The target was phosphoribosyl-ATP pyrophosphatase from Rhodospirillum rubrum: MTDIPPAVSPPPGPEIIDALAAVIASRQGADPATSYTAKLFGRGRGKIVQKFGEEAFEVGVAALVESPEQVVAESADVLYHLMVLWADVGVTPDRVWAELARRFGTSGIDEKAARKK

The starting design was a minibinder of 63 residues: MTRKEAYDYIYDLLIDELDEYPGDPRAQALKKYVKSVYARVKANLDIFENGRGPSSSRFAQNL

Structure prediction before any mutation:
Amino acid sequence: MTDIPPAVSPPPGPEIIDALAAVIASRQGADPATSYTAKLFGRGRGKIVQKFGEEAFEVGVAALVESPEQVVAESADVLYHLMVLWADVGVTPDRVWAELARRFGTSGIDEKAARKK
Amino acid sequence: MTRKEAYDYIYDLLIDELDEYPGDPRAQALKKYVKSVYARVKANLDIFENGRGPSSSRFAQNL
């Protein structure tokens, strides 16, 4: 019972990231012939890192000489490959979100705490 | 600016920035990485420009 209900028509939110992360995690150790993600894990970390860099170049190219629609498409590719990289090195997305949240709290709360500590 | 020129532009910016840190081993490792990625995207230019579809087809149907 791992299916996610269809997304509601309003703009997709961060829950799509959780769904993507779950699919990616389910492909670790899977047969490389069964999915692109399983194949990518089988190719290894060097290839994953290479693909991430290639997609980042493509976002830059799209921003410089293509369209916002192409930027959207390439951004999805960059995000996907970054999340595969996280899974490969043992990072869950929530750890990245926690670091971002810490930085938002640090800019406000830690300034006060540092003065009082 | 053409797509080829955009790739070269991005590459030159990255290499120029990293060249500001000639004695830093991290900058040298990043330069090696950037050069490797750039060689790959240049090798892919013919495939991409010969009508390869949007990258969404690579993972949207067969994740």
């Amino acid at each position: 019972m791992t299916d996610i209900p269809p997304a509601v028509s309003p703009p997709p939110g961060p829950e799509i990231i959780d769904a993507l992360a779950a699919v990616i995690a389910s492909r670790q150790g899977a047969d490389p012939a069964t999915s692109y993600t399983a194949k990518l894990f089988g190719r290894g970390r060097g290839k994953i890192v290479q693909k991430f860099g290639e997609e980042a170049f493509e976002v830059g190219v799209a921003a410089l000489v293509e369209s916002p629609e192409q930027v959207v498409a390439e951004s999805a590719d960059v995000l996907y490959h970054l999340m595969v990289l996280w899974a490969d090195v043992g990072v869950t997305p929530d750890r990245v979100w926690a670091e971002l949240a810490r930085r938002f709290g640090t800019s406000g709360i830690d300034e006060k705490a540092a003065r009082k500590k | 600016m053409t797509r080829k020129e955009a790739y070269d532009y991005i590459y030159d910016l990255l290499i120029d920035e990293l060249d500001e840190y000639p004695g830093d081993p991290r900058a040298q490792a990043l330069k090696k990485y950037v050069k490797s990625v750039y060689a790959r995207v240049k090798a892919n230019l013919d495939i991409f420009e010969n009508g390869r579809g949007p990258s969404s087809s690579r993972f949207a149907q067969n994740l």

The site on the target was mostly helical. F57, G60, V61, L64 and V65 formed a nonpolar stretch, with the acidic E54, E58, E66 and E74 nearby. Another part of the site included L20, V23, R27, Y80 and the segment from T34 to T37.

All structures and outcomes here were computed rather than measured, with changes in binding reflecting how a structure prediction model rated each variant's interface. Each trial made one or more replacements in the parent sequence, meaning the best design up to that point.

## Trial 1: Y9N/F59L

Y9N put a small amide in place of a tyrosine in the binder's first helix, and F59L exchanged a ring for a branched side chain in the third. The starting design could not be placed reliably on the target, so neither old residue had assignable contacts.

The variant ranked lower and was dropped. Its placement was also uncertain, leaving no contacts to explain the decline.

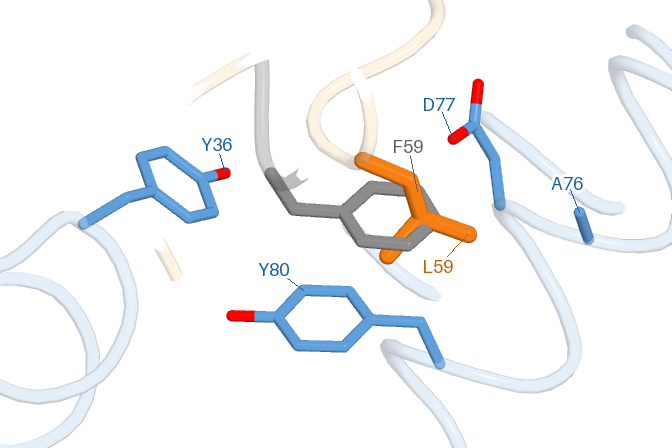
The binder's F59L replacement, with the old side chain in gray, the new one in orange, and target residues Y36, A76, D77 and Y80 in blue. These views use one predicted model apiece and draw its polar contacts as dashes; only those that persist from model to model count as bonds in the text.

## Trial 2: V41W

V41W introduced a bulky tryptophan into the binder's second helix, where the valine had no established partner. Computed binding was essentially unchanged, and the parent sequence stayed. The extra nonpolar surface did not give the binder a well-defined position.

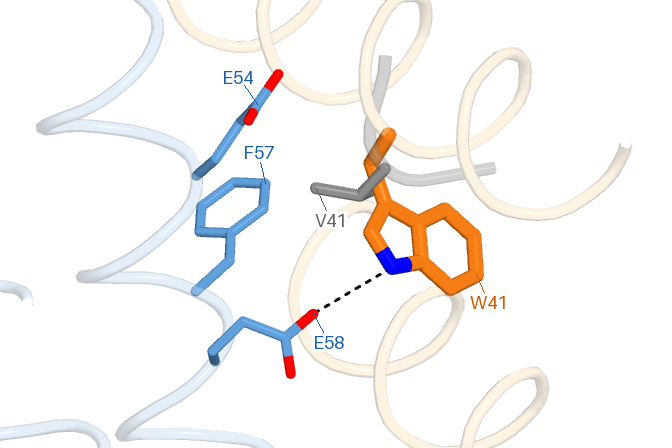
V41W on the binder, shown with target residues E54, F57 and E58.

## Trial 3: R40E

R40E reversed a charge in the binder's second helix, at another position whose contacts were unknown. The variant ranked about level with the parent sequence and was not kept. Its docking remained uncertain, suggesting that removing this positive charge was not enough by itself.

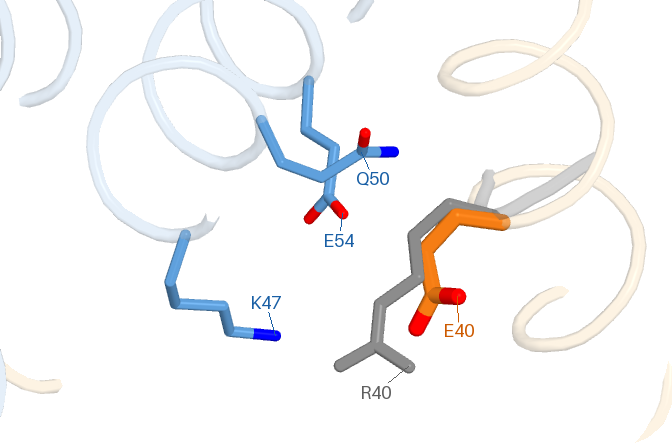
R40E on the binder, with target residues K47, Q50 and E54.

## Trial 4: R40Q/L45F/E49P

R40Q and L45F placed a neutral amide and an aromatic ring in the binder's second helix, while E49P put a proline in the following loop. None of the old residues had dependable contacts.

The modelled interface improved greatly, and this variant became the parent sequence. The binder now had a defined position, with its Q40 against target E54, although its F45 and P49 made no consistent contact with the target. Proline restricts backbone motion and phenylalanine can fill space within a fold, so those replacements may have helped indirectly. The gain could not be assigned to any one of the three.

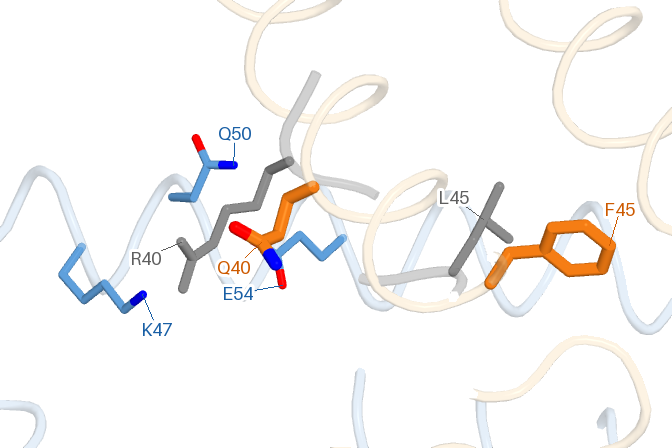
The binder's R40Q and L45F replacements, with target residues K47, Q50 and E54.

## Trial 5: I10F/Q40R/R52Q

I10F enlarged a first-helix residue that nestled against target F57, G60, V61 and L64. Q40R restored arginine where glutamine had touched target E54. R52Q neutralized a loop residue that lay against target Q70 and formed a salt bridge with E74.

Computed binding went down sharply, and the variant was discarded. The binder no longer docked in a reliable way. Crowding at position 10, the lost salt bridge and the return of R40 were all possible causes that this trial could not separate.

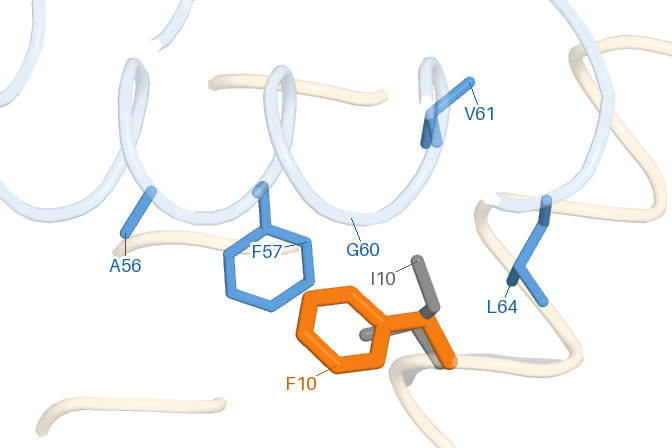
I10F on the binder, with target residues A56, F57, G60, V61 and L64.

## Trial 6: V41L

V41L lengthened a binder side chain that rested on target E54 and F57. The ranking hardly moved, so valine stayed.

Leucine kept those partners and also reached target E58. Binder L14 gained contact with target F57 while binder Y7 and Y38 lost it, and binder S55 picked up target Y36 and a hydrogen bond to K51. These gains and losses may have offset each other.

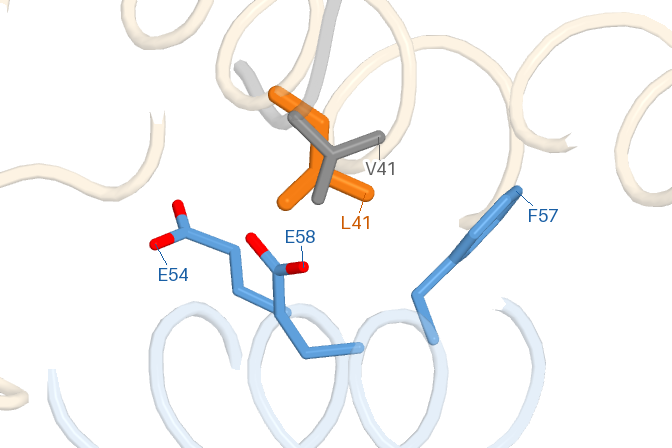
V41L on the binder, alongside target residues E54, F57 and E58.

## Trial 7: Q40S/L63V

Q40S shortened the binder residue touching target E54. L63V trimmed the binder's last residue, which packed against target L20, V23 and Y80 and used its backbone to hydrogen-bond with R27, S35 and T37.

The pair was computed to be favorable and was carried forward. Binder S40 stayed against target E54 and added a hydrogen bond to it. Binder V63 retained only target V23, R27 and S35, while binder F59 took up contact with target L20. A serine hydroxyl is a good donor to a carboxylate, which offered a plausible reason for the gain, but neither replacement was tested alone.

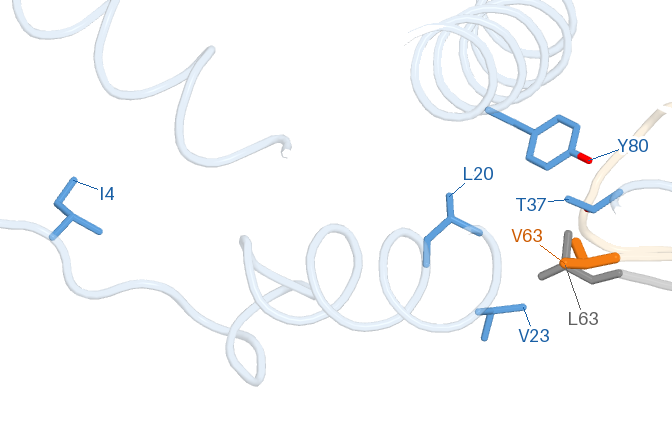
L63V on the binder, with target residues I4, L20, V23, T37 and Y80.

## Trial 8: S57R

S57R put a long, positive side chain in the binder's third helix, replacing a serine with no persistent target contact. The variant ranked slightly higher and became the parent sequence.

The arginine found no lasting partner either, but binder V63 gained a backbone-to-backbone hydrogen bond with target T37. Positive charge may have suited this acidic site, or the tail may have settled differently. The contacts gave no direct explanation.

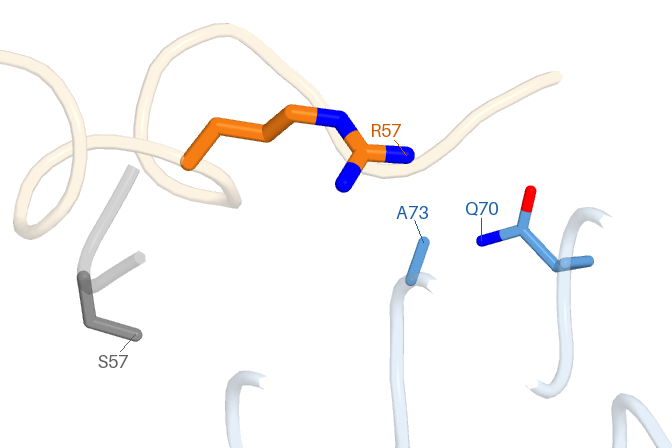
S57R with target residues Q70 and A73, the old binder superimposed on the new pose.

## Trial 9: S36D

S36D introduced an acid into the binder's second helix, where the serine hydrogen-bonded to target Q50 through both its side chain and its backbone. The replacement was computed to be roughly neutral and was not adopted.

Aspartate kept only the backbone bond. Binder R3 gained contact with target E66, and binder V63 moved its packing from target V23 to Y80. The serine's side-chain bond therefore seemed dispensable, or was compensated for by these shifts.

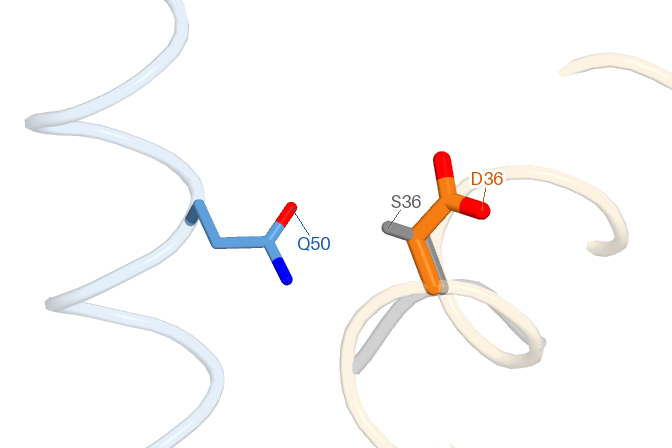
S36D on the binder, shown with target residue Q50.

## Trial 10: Y11F/N62F

Y11F removed the hydroxyl from a first-helix tyrosine that only grazed target F57. N62F put a ring in the binder's tail, where asparagine lay against target S35 and shared a backbone-to-backbone hydrogen bond with target Y36.

The modelled interface deteriorated severely, and the parent sequence was retained. The variant had no trustworthy placement. A bulky ring might have disturbed the tail's backbone pairing, though a role for the missing hydroxyl could not be excluded.

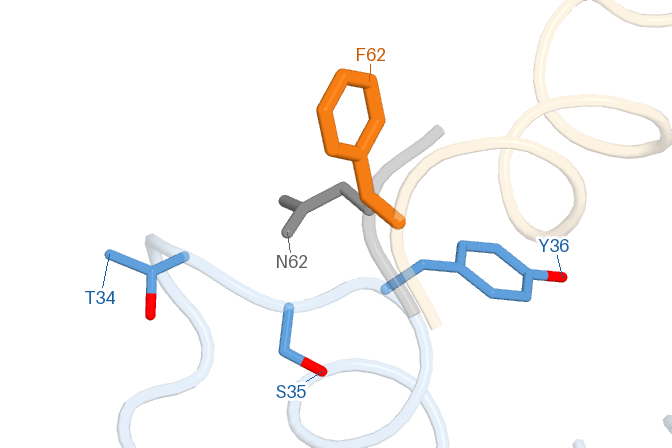
N62F on the binder, with target residues T34, S35 and Y36.

## Trial 11: I10E/V41R/V63Y

I10E placed a charge at the binder position facing target F57, G60, V61 and L64, and V41R placed another where valine touched target E54 and F57. V63Y enlarged the terminal residue, which contacted target V23 and bonded through its backbone to R27, S35 and T37.

This combination ranked far lower and was set aside. The binder again lacked a settled position. Burying glutamate against a nonpolar surface is generally costly, making I10E a likely contributor, but either of the other replacements could also have disrupted the fit.

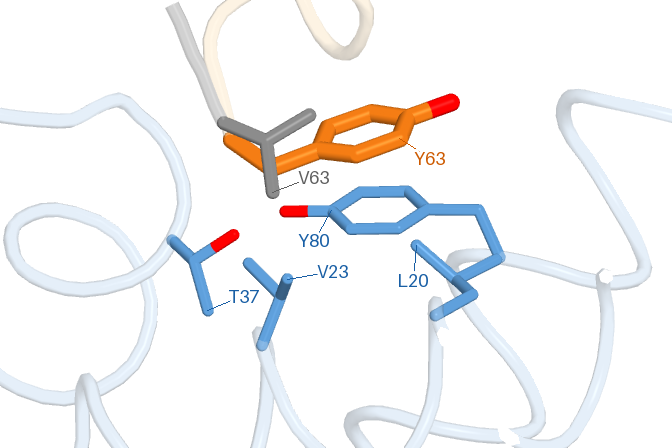
V63Y on the binder, with target residues L20, V23, T37 and Y80.

## Trial 12: S40N

S40N exchanged a hydroxyl for an amide at the binder residue that touched and hydrogen-bonded to target E54. Computed binding fell steeply, so serine remained.

Asparagine kept a hydrogen bond to E54 but lost the packing. Farther away, binder R3 left target V65 for V61 and a salt bridge with E58, and binder A6 also met target V61. Binder Y7 and Y38 lost their packing on target E58 and F57, respectively. Since the larger glutamine had been tolerated here, size alone was an unlikely cause. Asparagine's particular geometry may have shifted the helices across the site.

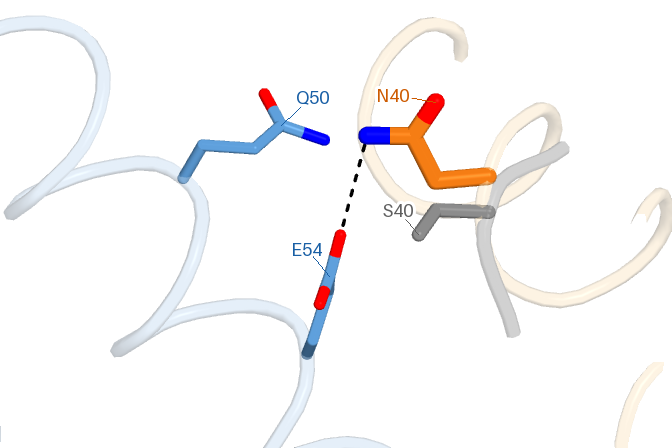
S40N on the binder, with target residues Q50 and E54.

## Trial 13: R57S/N62Y

R57S returned serine to a binder position with no regular target partner. N62Y replaced the tail asparagine that touched target S35 and paired with the backbone of target Y36.

The pair was computed to be strongly unfavorable and was dropped. Binder Y62 packed against target Y36, Y80 and H81 and bonded through its backbone to T37, but the asparagine's S35 contact and backbone pairing were gone. Binder R3 again left target V65, and binder Y7 and Y38 lost the same packing as in trial 12. Serine at position 57 had ranked only slightly below arginine, so the tyrosine probably caused most of the decline, perhaps by pulling the tail out of register.

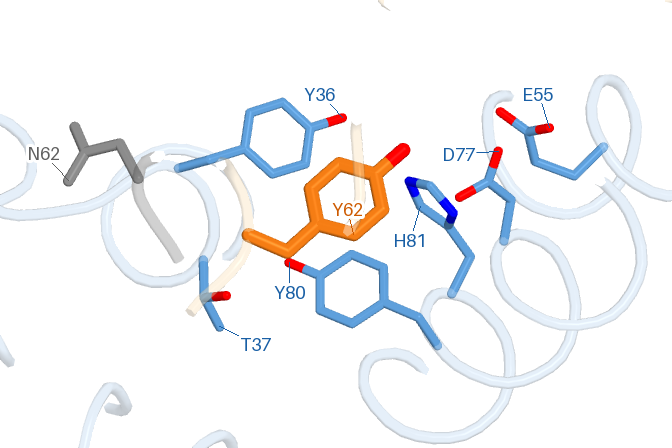
N62Y with target residues Y36, T37, E55, D77, Y80 and H81, the old binder superimposed on the new pose.

## Trial 14: V41M/K42E

V41M lengthened the binder residue resting on target E54 and F57. K42E reversed the charge of its neighbor, which had no stable contact with the target.

The variant ranked much lower, leaving the parent sequence in place. Methionine touched target E54, F57 and E58, just as leucine had without penalty, so that set of partners did not explain the result. Binder R3 shifted from target V65 toward E58 and V61, binder Y7 lost its packing on target E58, and binder S36 lost its backbone bond to target Q50. Either methionine's shape or the added negative charge near an acidic site may have displaced the binder.

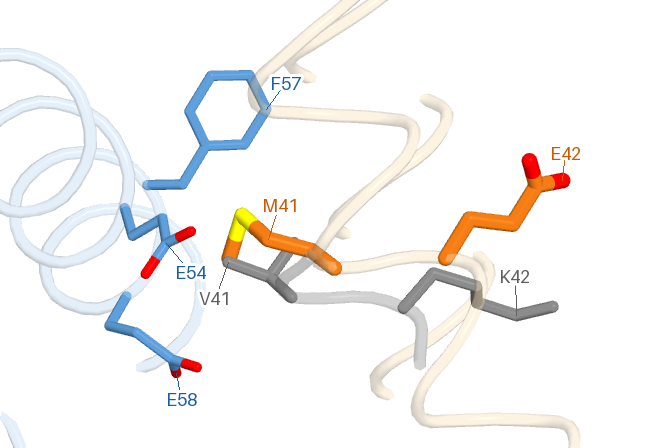
The binder's V41M and K42E replacements, with target residues E54, F57 and E58.

## The final design and what the target favored

The best design came from trial 8, carried R40S/L45F/E49P/S57R/L63V, and ranked far above the start: MTRKEAYDYIYDLLIDELDEYPGDPRAQALKKYVKSVYASVKANFDIFPNGRGPSSRRFAQNV

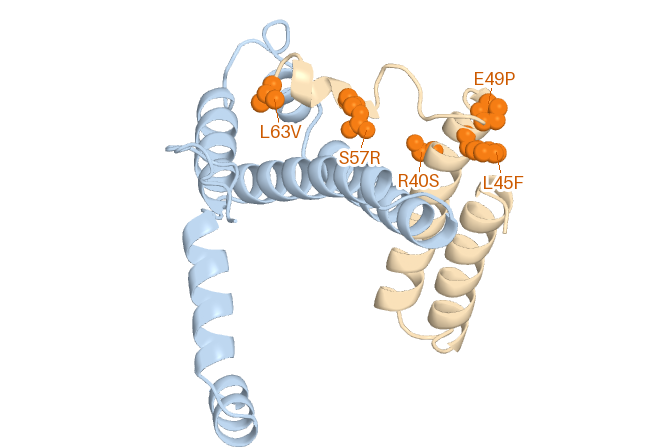
The whole final complex, with the target in pale blue, the binder in pale orange, and side chains that differ from the start as orange spheres.

The final interface was predicted with moderate confidence. It centered on nonpolar packing around target F57, supplied by binder Y7, I10, V37, Y38 and V41, with I10 extending across target G60, V61 and L64. Polar contacts bordered this patch: binder S40 and Y7 hydrogen-bonded to target E54 and E58, respectively, binder R3 formed a salt bridge with target E66, and binder R52 paired with target E58, E66 and E74. The binder's tail held target R27 and S35 through T37, largely by backbone hydrogen bonds.

For the binder, the predictions favored keeping isoleucine at 10, valine or leucine at 41, serine at 40 and arginine at 52, with compact asparagine and valine at 62 and 63 and a slight preference for arginine at 57. F45 and P49 belonged to the large gain despite making no consistent target contact. The predictions disfavored asparagine at 40 and, on evidence from combined replacements, aromatic rings at 10, 62 or 63 and charges within the nonpolar patch. New contacts did not raise computed binding when they came at the expense of the existing helix packing.